# Designing a nanobody against a helical face of tag-77

The binder covers a mostly polar, helical surface of tag-77, a FYVE, RhoGEF and PH domain-containing protein from Caenorhabditis elegans. Lysines, acids and amides lie there among a few hydrophobic side chains.

Target sequence: KLHYAAVEFLKVQNNYVQYLKEMAVLYPEYMERFGKRVGRDLLASHNGHENVVLQIKKIMVQILPIHEMLLKEIDKVCSNWDSRYPNMSKTIGTFADFLKCCQPFLDNKADFLNKLLQLRNEDKEFDEATYMFETEVFKRGKKGAVIQQLDQVHQNFMRYKLLMLRYSEYLIDDCDEKEKAQEAIQKLENVTQAVNQK

Starting nanobody: EVQLVESGGGLVQPGGSLRLSCAASGFTFRNHTMSWVRQAPGKGLEWVATIYSLGSYTQYVDSVKGRFTISRDNAKKSLYLQMNSLRAEDTAVYYCARTTYDEETGDFFFNYRGQGTLVTVSS

Co-folded model of the target and the binder:
């Protein structure tokens, strides 16, 4: 059970890094390729302001490297796993304060949503390209539109505390790892309260 | 366009070995969890093995542990399955699958797979 709880961090982190790459890299690239096919710059400035897809990209590019580093460390922990010497807590605790990197995205999420909806309504080629991205590239089984996926940043952030609580439940009482787990949980709680106040 | 092309199947005697390969294109291979799944004649799909994006951590169904080894080469965009000590029960069409973990259900979702390669284990 302890090993499965540790591997859950890997599964969740792998999903999230993939999502960040889809929004930071694949969506802008798809819009460029579609634009070339139809003879338009779908990422051109709109009303004197940078295109919303590029605004999202700029923030996601700041978030992505931190989470790629975390993924590498979680993968290392899982790949070298020995249940006699569990060691996930240090990795999560070390990265907890850096998880605040999502704050600029959350501060702007409503604006990004409104701008995406407006641009899709006003520019039929942008709308078609986004639809095709959603159906051909960003397909995640039953998961849907780019707009619905904007929630993943907040939902993923909230998930780390829950994962640490579950992991800690399976640790032997009165061991060093459980003490480190409680410290990581406290750090995550502090960051969670700060993020949720927005 | 996502494409997965499996190869390396064939006829082999019990106790023998085969190495399956899967060539991937149309997506950023190194970013994705990959799996092998198989389908025996007249049966449903069975998960066999999973390897995560960085290639270090692997998981296997109990019936193949110690006999099968999943690996990947991200530079070559290729997935492999080394199958040793083959048994008649391993007879199936083997599929390479791009894999997504569904955090809500706790299950893997295989959102793309190739056409498969047939492995027959027979005397």
């Amino acid at each position: 059970k302890l090993h499965y709880a540790a591997v859950e961090f890997l599964k969740v982190q792998n999903n999230y890094v993939q999502y960040l790459k889809e929004m930071a890299v694949l969506y802008p690239e798809y819009m460029e390729r579609f634009g070339k096919r139809v003879g338009r710059d779908l990422l051109a400035s709109h009303n004197g302001h940078e295109n919303v897809v590029l605004q999202i990209k700029k923030i996601m590019v700041q978030i992505l490297p931190i989470h790629e580093m975390l993924l590498k460390e979680i993968d290392k922990v899982c790949s070298n796993w020995d249940s006699r010497y569990p060691n996930m807590s240090k990795t999560i605790g070390t990265f907890a304060d850096f998880l605040k990197c999502c704050q600029p995205f959350l501060d702007n999420k409503a604006d990004f949503l409104n701008k995406l909806l407006q641009l899709r309504n006003e520019d039929k080629e942008f709308d078609e390209a986004t639809y095709m991205f959603e159906t051909e590239v960003f397909k995640r089984g039953k998961k849907g539109a780019v707009i619905q996926q904007l929630d993943q940043v907040h939902q993923n952030f909230m998930r780390y505390k829950l994962l640490m609580l579950r992991y800690s439940e399976y640790l032997i009482d009165d061991c060093d790892e459980k003490e480190k787990a409680q410290e990581a949980i406290q750090k995550l709680e502090n960051v969670t309260q700060a993020v949720n106040q927005k | 366009e996502v494409q997965l092309v499996e190869s390396g199947g064939g006829l082999v005697q019990p106790g023998g070995s085969l190495r399956l390969s899967c060539a991937a294109s149309g997506f950023t291979f190194r970013n994705h969890t990959m799996s092998w799944v198989r389908q025996a004649p007249g049966k449903g799909l069975e998960w066999v093995a999973t390897i995560y994006s960085l290639g270090s951590y692997t998981q296997y169904v109990d019936s193949v542990k110690g006999r099968f080894t999943i690996s990947r080469d991200n530079a070559k965009k290729s997935l492999y399955l080394q199958m040793n000590s083959l048994r008649a029960e391993d007879t199936a069409v083997y599929y390479c699958a791009r894999t997504t973990y569904d955090e809500e259900t706790g299950d893997f979702f295989f959102n793309y797979r190739g056409q498969g390669t047939l492995v027959t284990v027979s005397s």

Numbering runs sequentially along each chain, without an antibody scheme. All structures and binding outcomes here are computed rather than measured. Each variant is compared with the baseline, the best design so far.

## CDR1 and CDR3

Problem: Is N31->D, in the binder's CDR1 loop, worth making?

Solution: Not for binding, which is predicted to stay about the same, so the baseline stands. N31 lies against target K21 and hydrogen bonds to it, while aspartate forms a salt bridge instead. The cost of stripping water from the charges may offset their attraction.

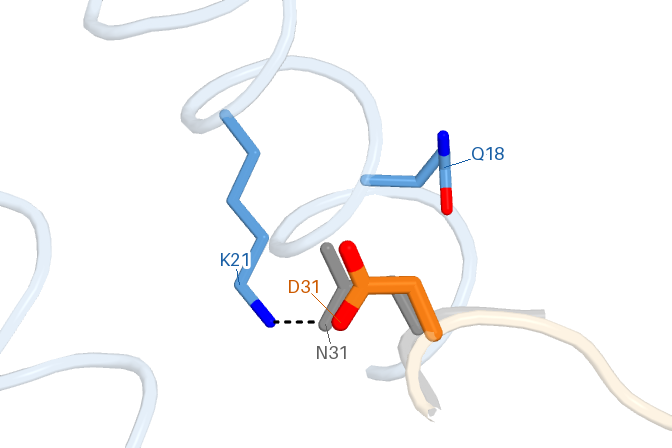
N31->D beside target Q18 and K21, with the old side chain gray, the new one orange and target residues blue. Only one of the repeated predictions is pictured each time, with dashes for its possible hydrogen bonds; some don't hold up in repeat predictions, and the text doesn't count them.

Problem: How would N31->R + Y101->A, in CDR1 and CDR3, alter engagement with the target?

Solution: Predicted engagement is far weaker, and neither change is kept. Baseline Y101 rests against target E8 and K11, hydrogen bonds to E8 and has a backbone hydrogen bond with N15. The variant cannot be placed reliably. Losing the ring and bringing a positive charge toward target K21 could both contribute.

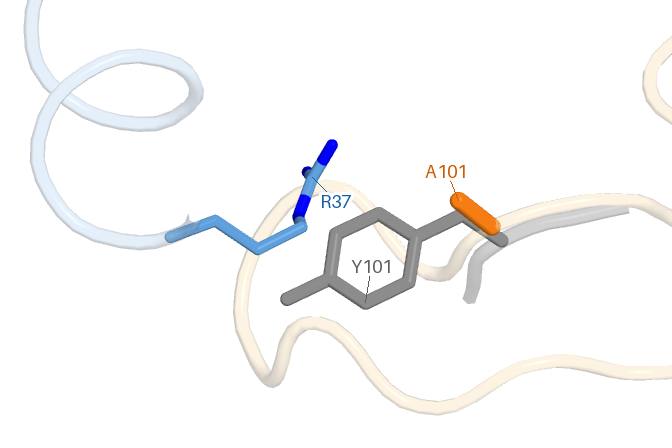
Y101->A with target R37, the old binder laid onto the new pose.

Problem: Should F109->E + N111->D, both in CDR3, get priority?

Solution: Yes, predicted binding rises, and this becomes the baseline. F109 has no consistent partner, whereas E109 forms a salt bridge with target K142. Position 111 goes from grazing target K139 to grazing R140. Binder D102 also pairs with K142, and binder Y112 settles against R140. Added acids plausibly suit this basic stretch, though neither change is tested alone.

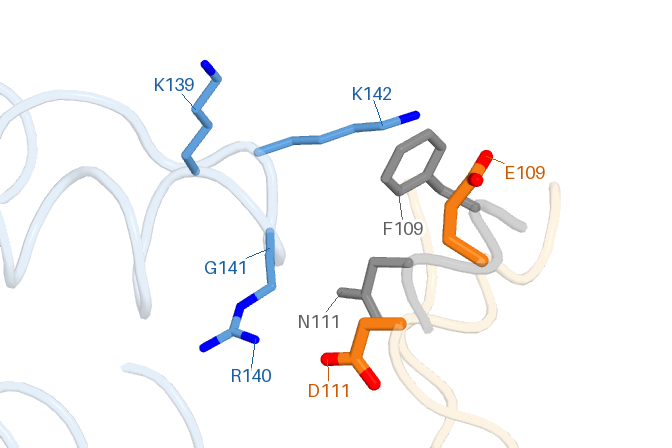
F109->E + N111->D beside target K139, R140, G141 and K142.

Problem: Does the CDR3 variant E103->D + E109->F lose or gain affinity?

Solution: It loses a great deal of predicted affinity and is set aside. Baseline E103 touches target V12 and R159, hydrogen bonds to N15 and forms a salt bridge with R159. No dependable structure emerges for the variant. Aspartate, one carbon shorter, may fall short of those partners, but restoring F109 also removes an acid that pairs with target K142.

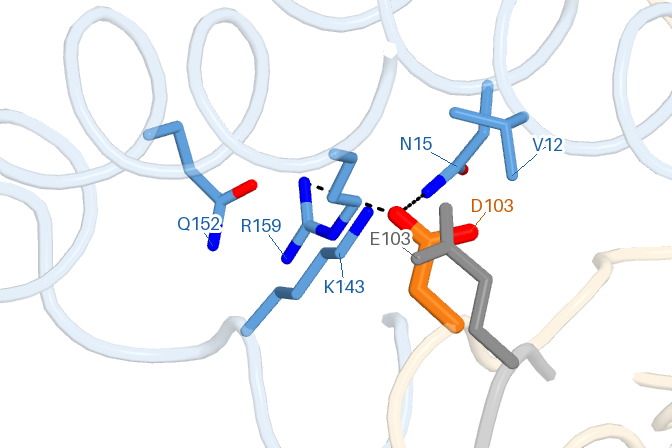
E103->D with target V12, N15, K143, Q152 and R159.

## CDR2

Problem: Would Y52->M + Q59->M be a step forward or backward?

Solution: A long step backward in predicted binding, so the baseline stays. Binder Y52 lies against target L10 and K11, while Q59 only brushes target V7 and K11. The variant's placement is uncertain. A flexible methionine may be a poor substitute for the flat ring, although the two changes cannot be separated.

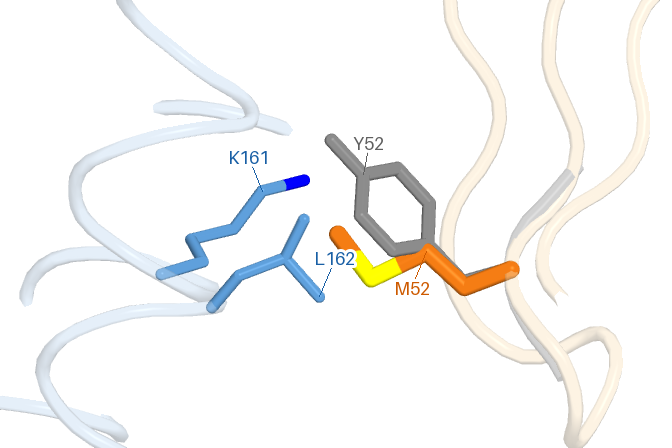
Y52->M with target K161 and L162, the old binder laid onto the new pose.

## Along CDR3

Problem: Would E103->R + E109->F be a gain or a loss for binding?

Solution: A large predicted loss, and it is dropped. The changes remove the acids that pair with target R159 and K142, and arginine would bring a like charge toward R159. Repulsion is a reasonable inference, but there is no trustworthy pose to confirm it.

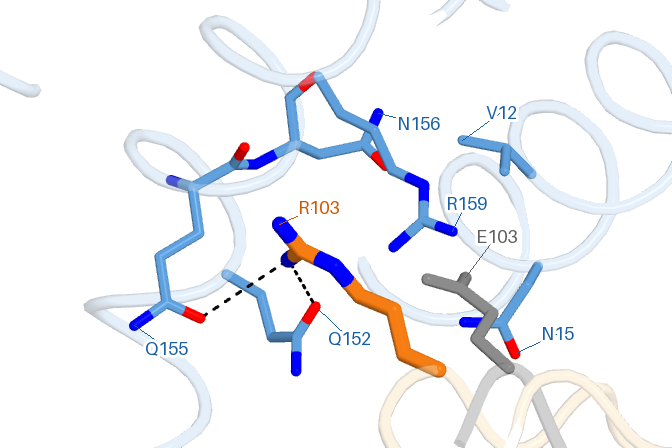
E103->R with target V12, N15, Q152, Q155, N156 and R159.

Problem: Is Y101->W + E109->F worth making?

Solution: Probably not. Binding is predicted to fall sharply, and the baseline holds. Tryptophan is bulkier than tyrosine and lacks its hydroxyl, so it may fit poorly against target E8 and K11. The variant has no settled pose, and giving up the E109 salt bridge with target K142 may share the blame.

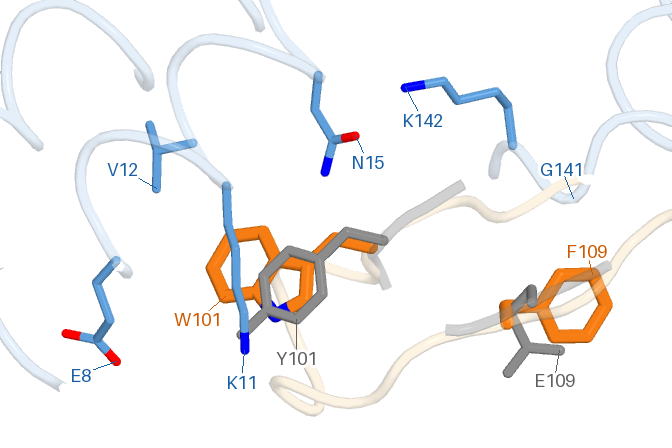
Y101->W + E109->F with target E8, K11, V12, N15, G141 and K142.

Problem: How would Y101->F alone affect engagement?

Solution: Modelled engagement weakens greatly, so tyrosine stays. Phenylalanine keeps the ring and lacks only the hydroxyl, yet the binder no longer docks convincingly. This suggests that the hydrogen bond to target E8 matters, and that a ring lying against E8 and K11 is not enough.

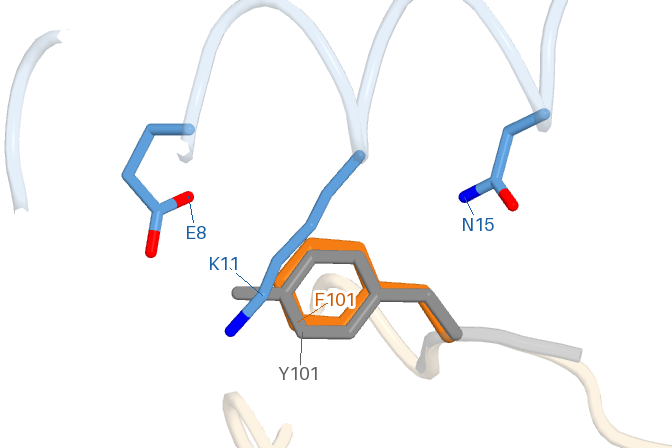
Y101->F with target E8, K11 and N15.

## CDR2 and CDR3

Problem: Does S53->T + Q59->E, in CDR2, deserve priority?

Solution: Yes, computed binding improves, and both changes join the baseline. S53 only skims target N14 and L71 in the preceding design, whereas T53 hydrogen bonds to N14. Threonine's methyl may help orient its hydroxyl. E59, like Q59, just grazes target V7 and K11, though its charge could complement the lysine. Either change may contribute.

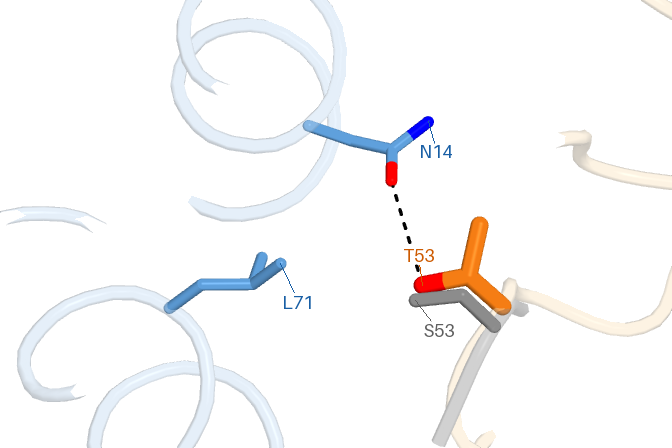
S53->T beside target N14 and L71.

Problem: Does the CDR3 variant E104->W + F108->H lose or gain affinity?

Solution: Predicted affinity is roughly preserved, and the baseline stays. Position 104 finds no lasting partner with either side chain. F108 rests on target K11, which histidine hardly reaches. Binder E59 gains a salt bridge with K11, while binder Y57 loses a hydrogen bond to target H3. These and other small shifts may cancel.

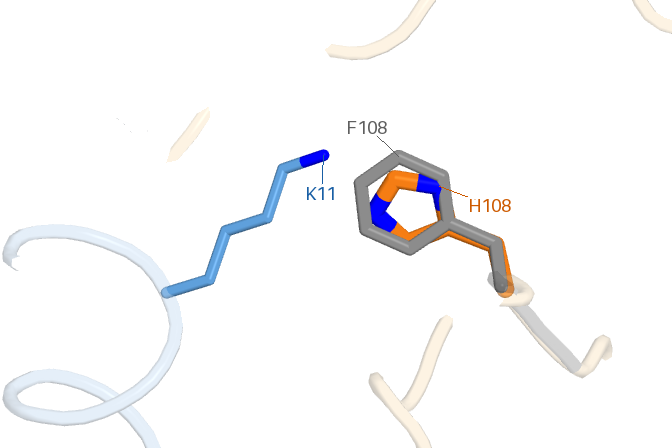
F108->H beside target K11.

Problem: Would E103->Y, in CDR3, be a step forward or backward?

Solution: A slight step backward in predicted binding, so glutamate stays. Tyrosine gives up the salt bridge with target R159 but still touches V12 and R159 and hydrogen bonds to N15. It adds packing against target N15 and Q152, plus hydrogen bonds to the backbone of V12 and Y16. These appear to repay most of the loss, so the charge seems helpful without being essential.

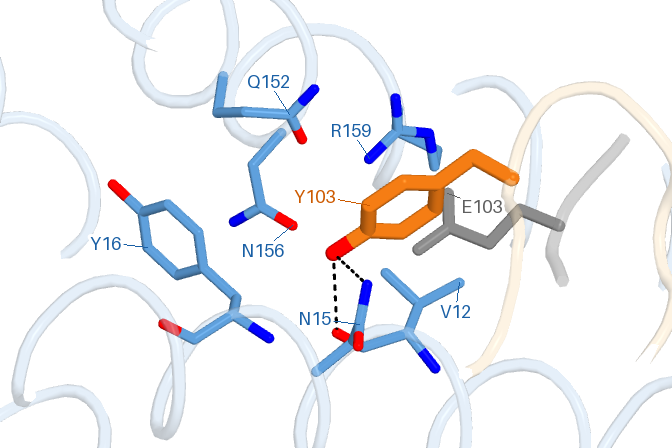
E103->Y with target V12, N15, Y16, Q152, N156 and R159.

## From CDR1 across to CDR3

Problem: On the present baseline, would N31->D be a gain or a loss?

Solution: Neither, as predicted binding is about level, and the change is not kept. A salt bridge again replaces the hydrogen bond to target K21. Binder Y112 gains a hydrogen bond to target R140, and binder E103 shifts some packing from target R159 to N15, with no evident net benefit.

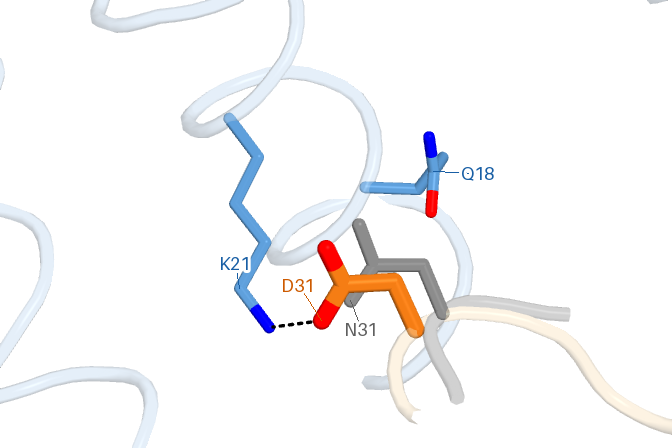
N31->D beside target Q18 and K21.

Problem: Is N31->D + F108->Y, spanning CDR1 and CDR3, worth making?

Solution: Probably, yes. A gain in binding is predicted, and this becomes the baseline. D31 pairs with target K21, while Y108 touches target K11 more lightly than F108 does. Binder Y52 gains contact with target N14, and binder E59 forms a salt bridge with K11. Binder S56 and Y57 lose hydrogen bonds to target D75 and H3, respectively. Since N31->D alone is neutral, F108->Y appears to make the difference, by itself or together with D31. Its own contacts do not explain why.

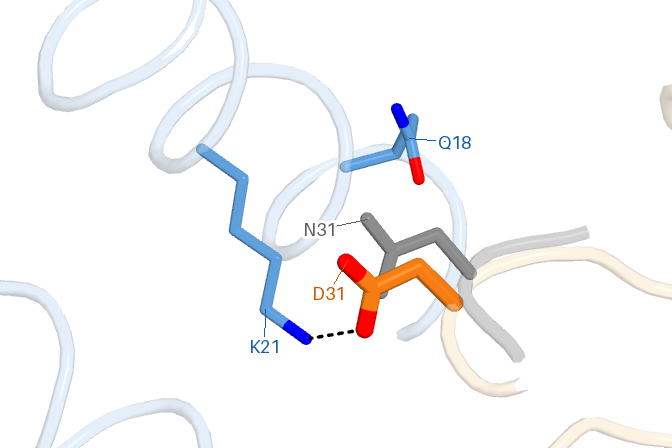
N31->D with target Q18 and K21.

Problem: How would Y101->Q + E103->Q, both in CDR3, alter engagement?

Solution: Predicted engagement is much weaker, and the baseline stands. The first change removes the phenol that meets target E8 and K11, and the second removes the charge that pairs with target R159. Amides presumably cannot fill both roles, but no reliable pose emerges and the loss cannot be divided between the changes.

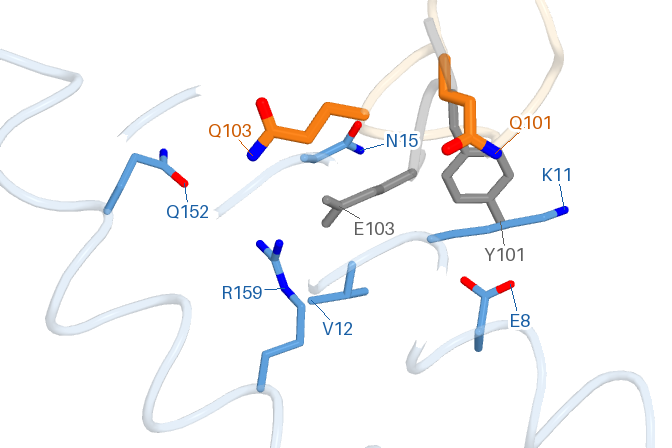
Y101->Q + E103->Q with target E8, K11, V12, N15, Q152 and R159.

## The whole interface

The best design carries N31->D + S53->T + Q59->E + F108->Y + F109->E + N111->D. Its predicted binding is far better than that of the starting nanobody, and its interface is modelled with confidence.

Final sequence: EVQLVESGGGLVQPGGSLRLSCAASGFTFRDHTMSWVRQAPGKGLEWVATIYTLGSYTEYVDSVKGRFTISRDNAKKSLYLQMNSLRAEDTAVYYCARTTYDEETGDYEFDYRGQGTLVTVSS

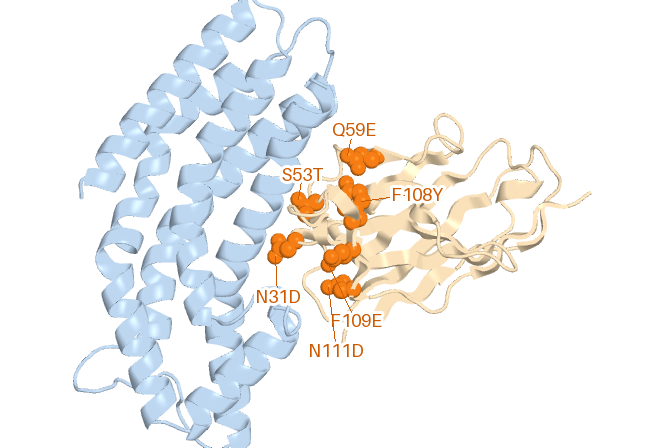
The final complex, with the target pale blue, the binder pale orange and side chains that differ from the start as orange spheres.

The predictions favor tyrosine at binder position 101, offering both ring and hydroxyl to the site around target E8 and K11. At 103 they favor glutamate, which reaches target N15 and R159, with tyrosine slightly behind. In CDR2, the rings of Y52 and Y57 together cover target V7, L10, K11, N14 and C78, and L54 lies against target K72 and D75. Binder T33 hydrogen bonds to N14, though alternatives to T33, L54 and Y57 are untested.

Binder D31 and E59 pair with target K21 and K11, but the D31 salt bridge alone brings no predicted gain. T53, Y108, E109 and D111 belong to favored combinations, although none is among the main contacts of the final model.

The predictions argue most directly against removing the Y101 hydroxyl. They also disfavor every tested combination that replaces Y101, methionines at 52 and 59 together, and aspartate or arginine at 103 combined with the loss of E109.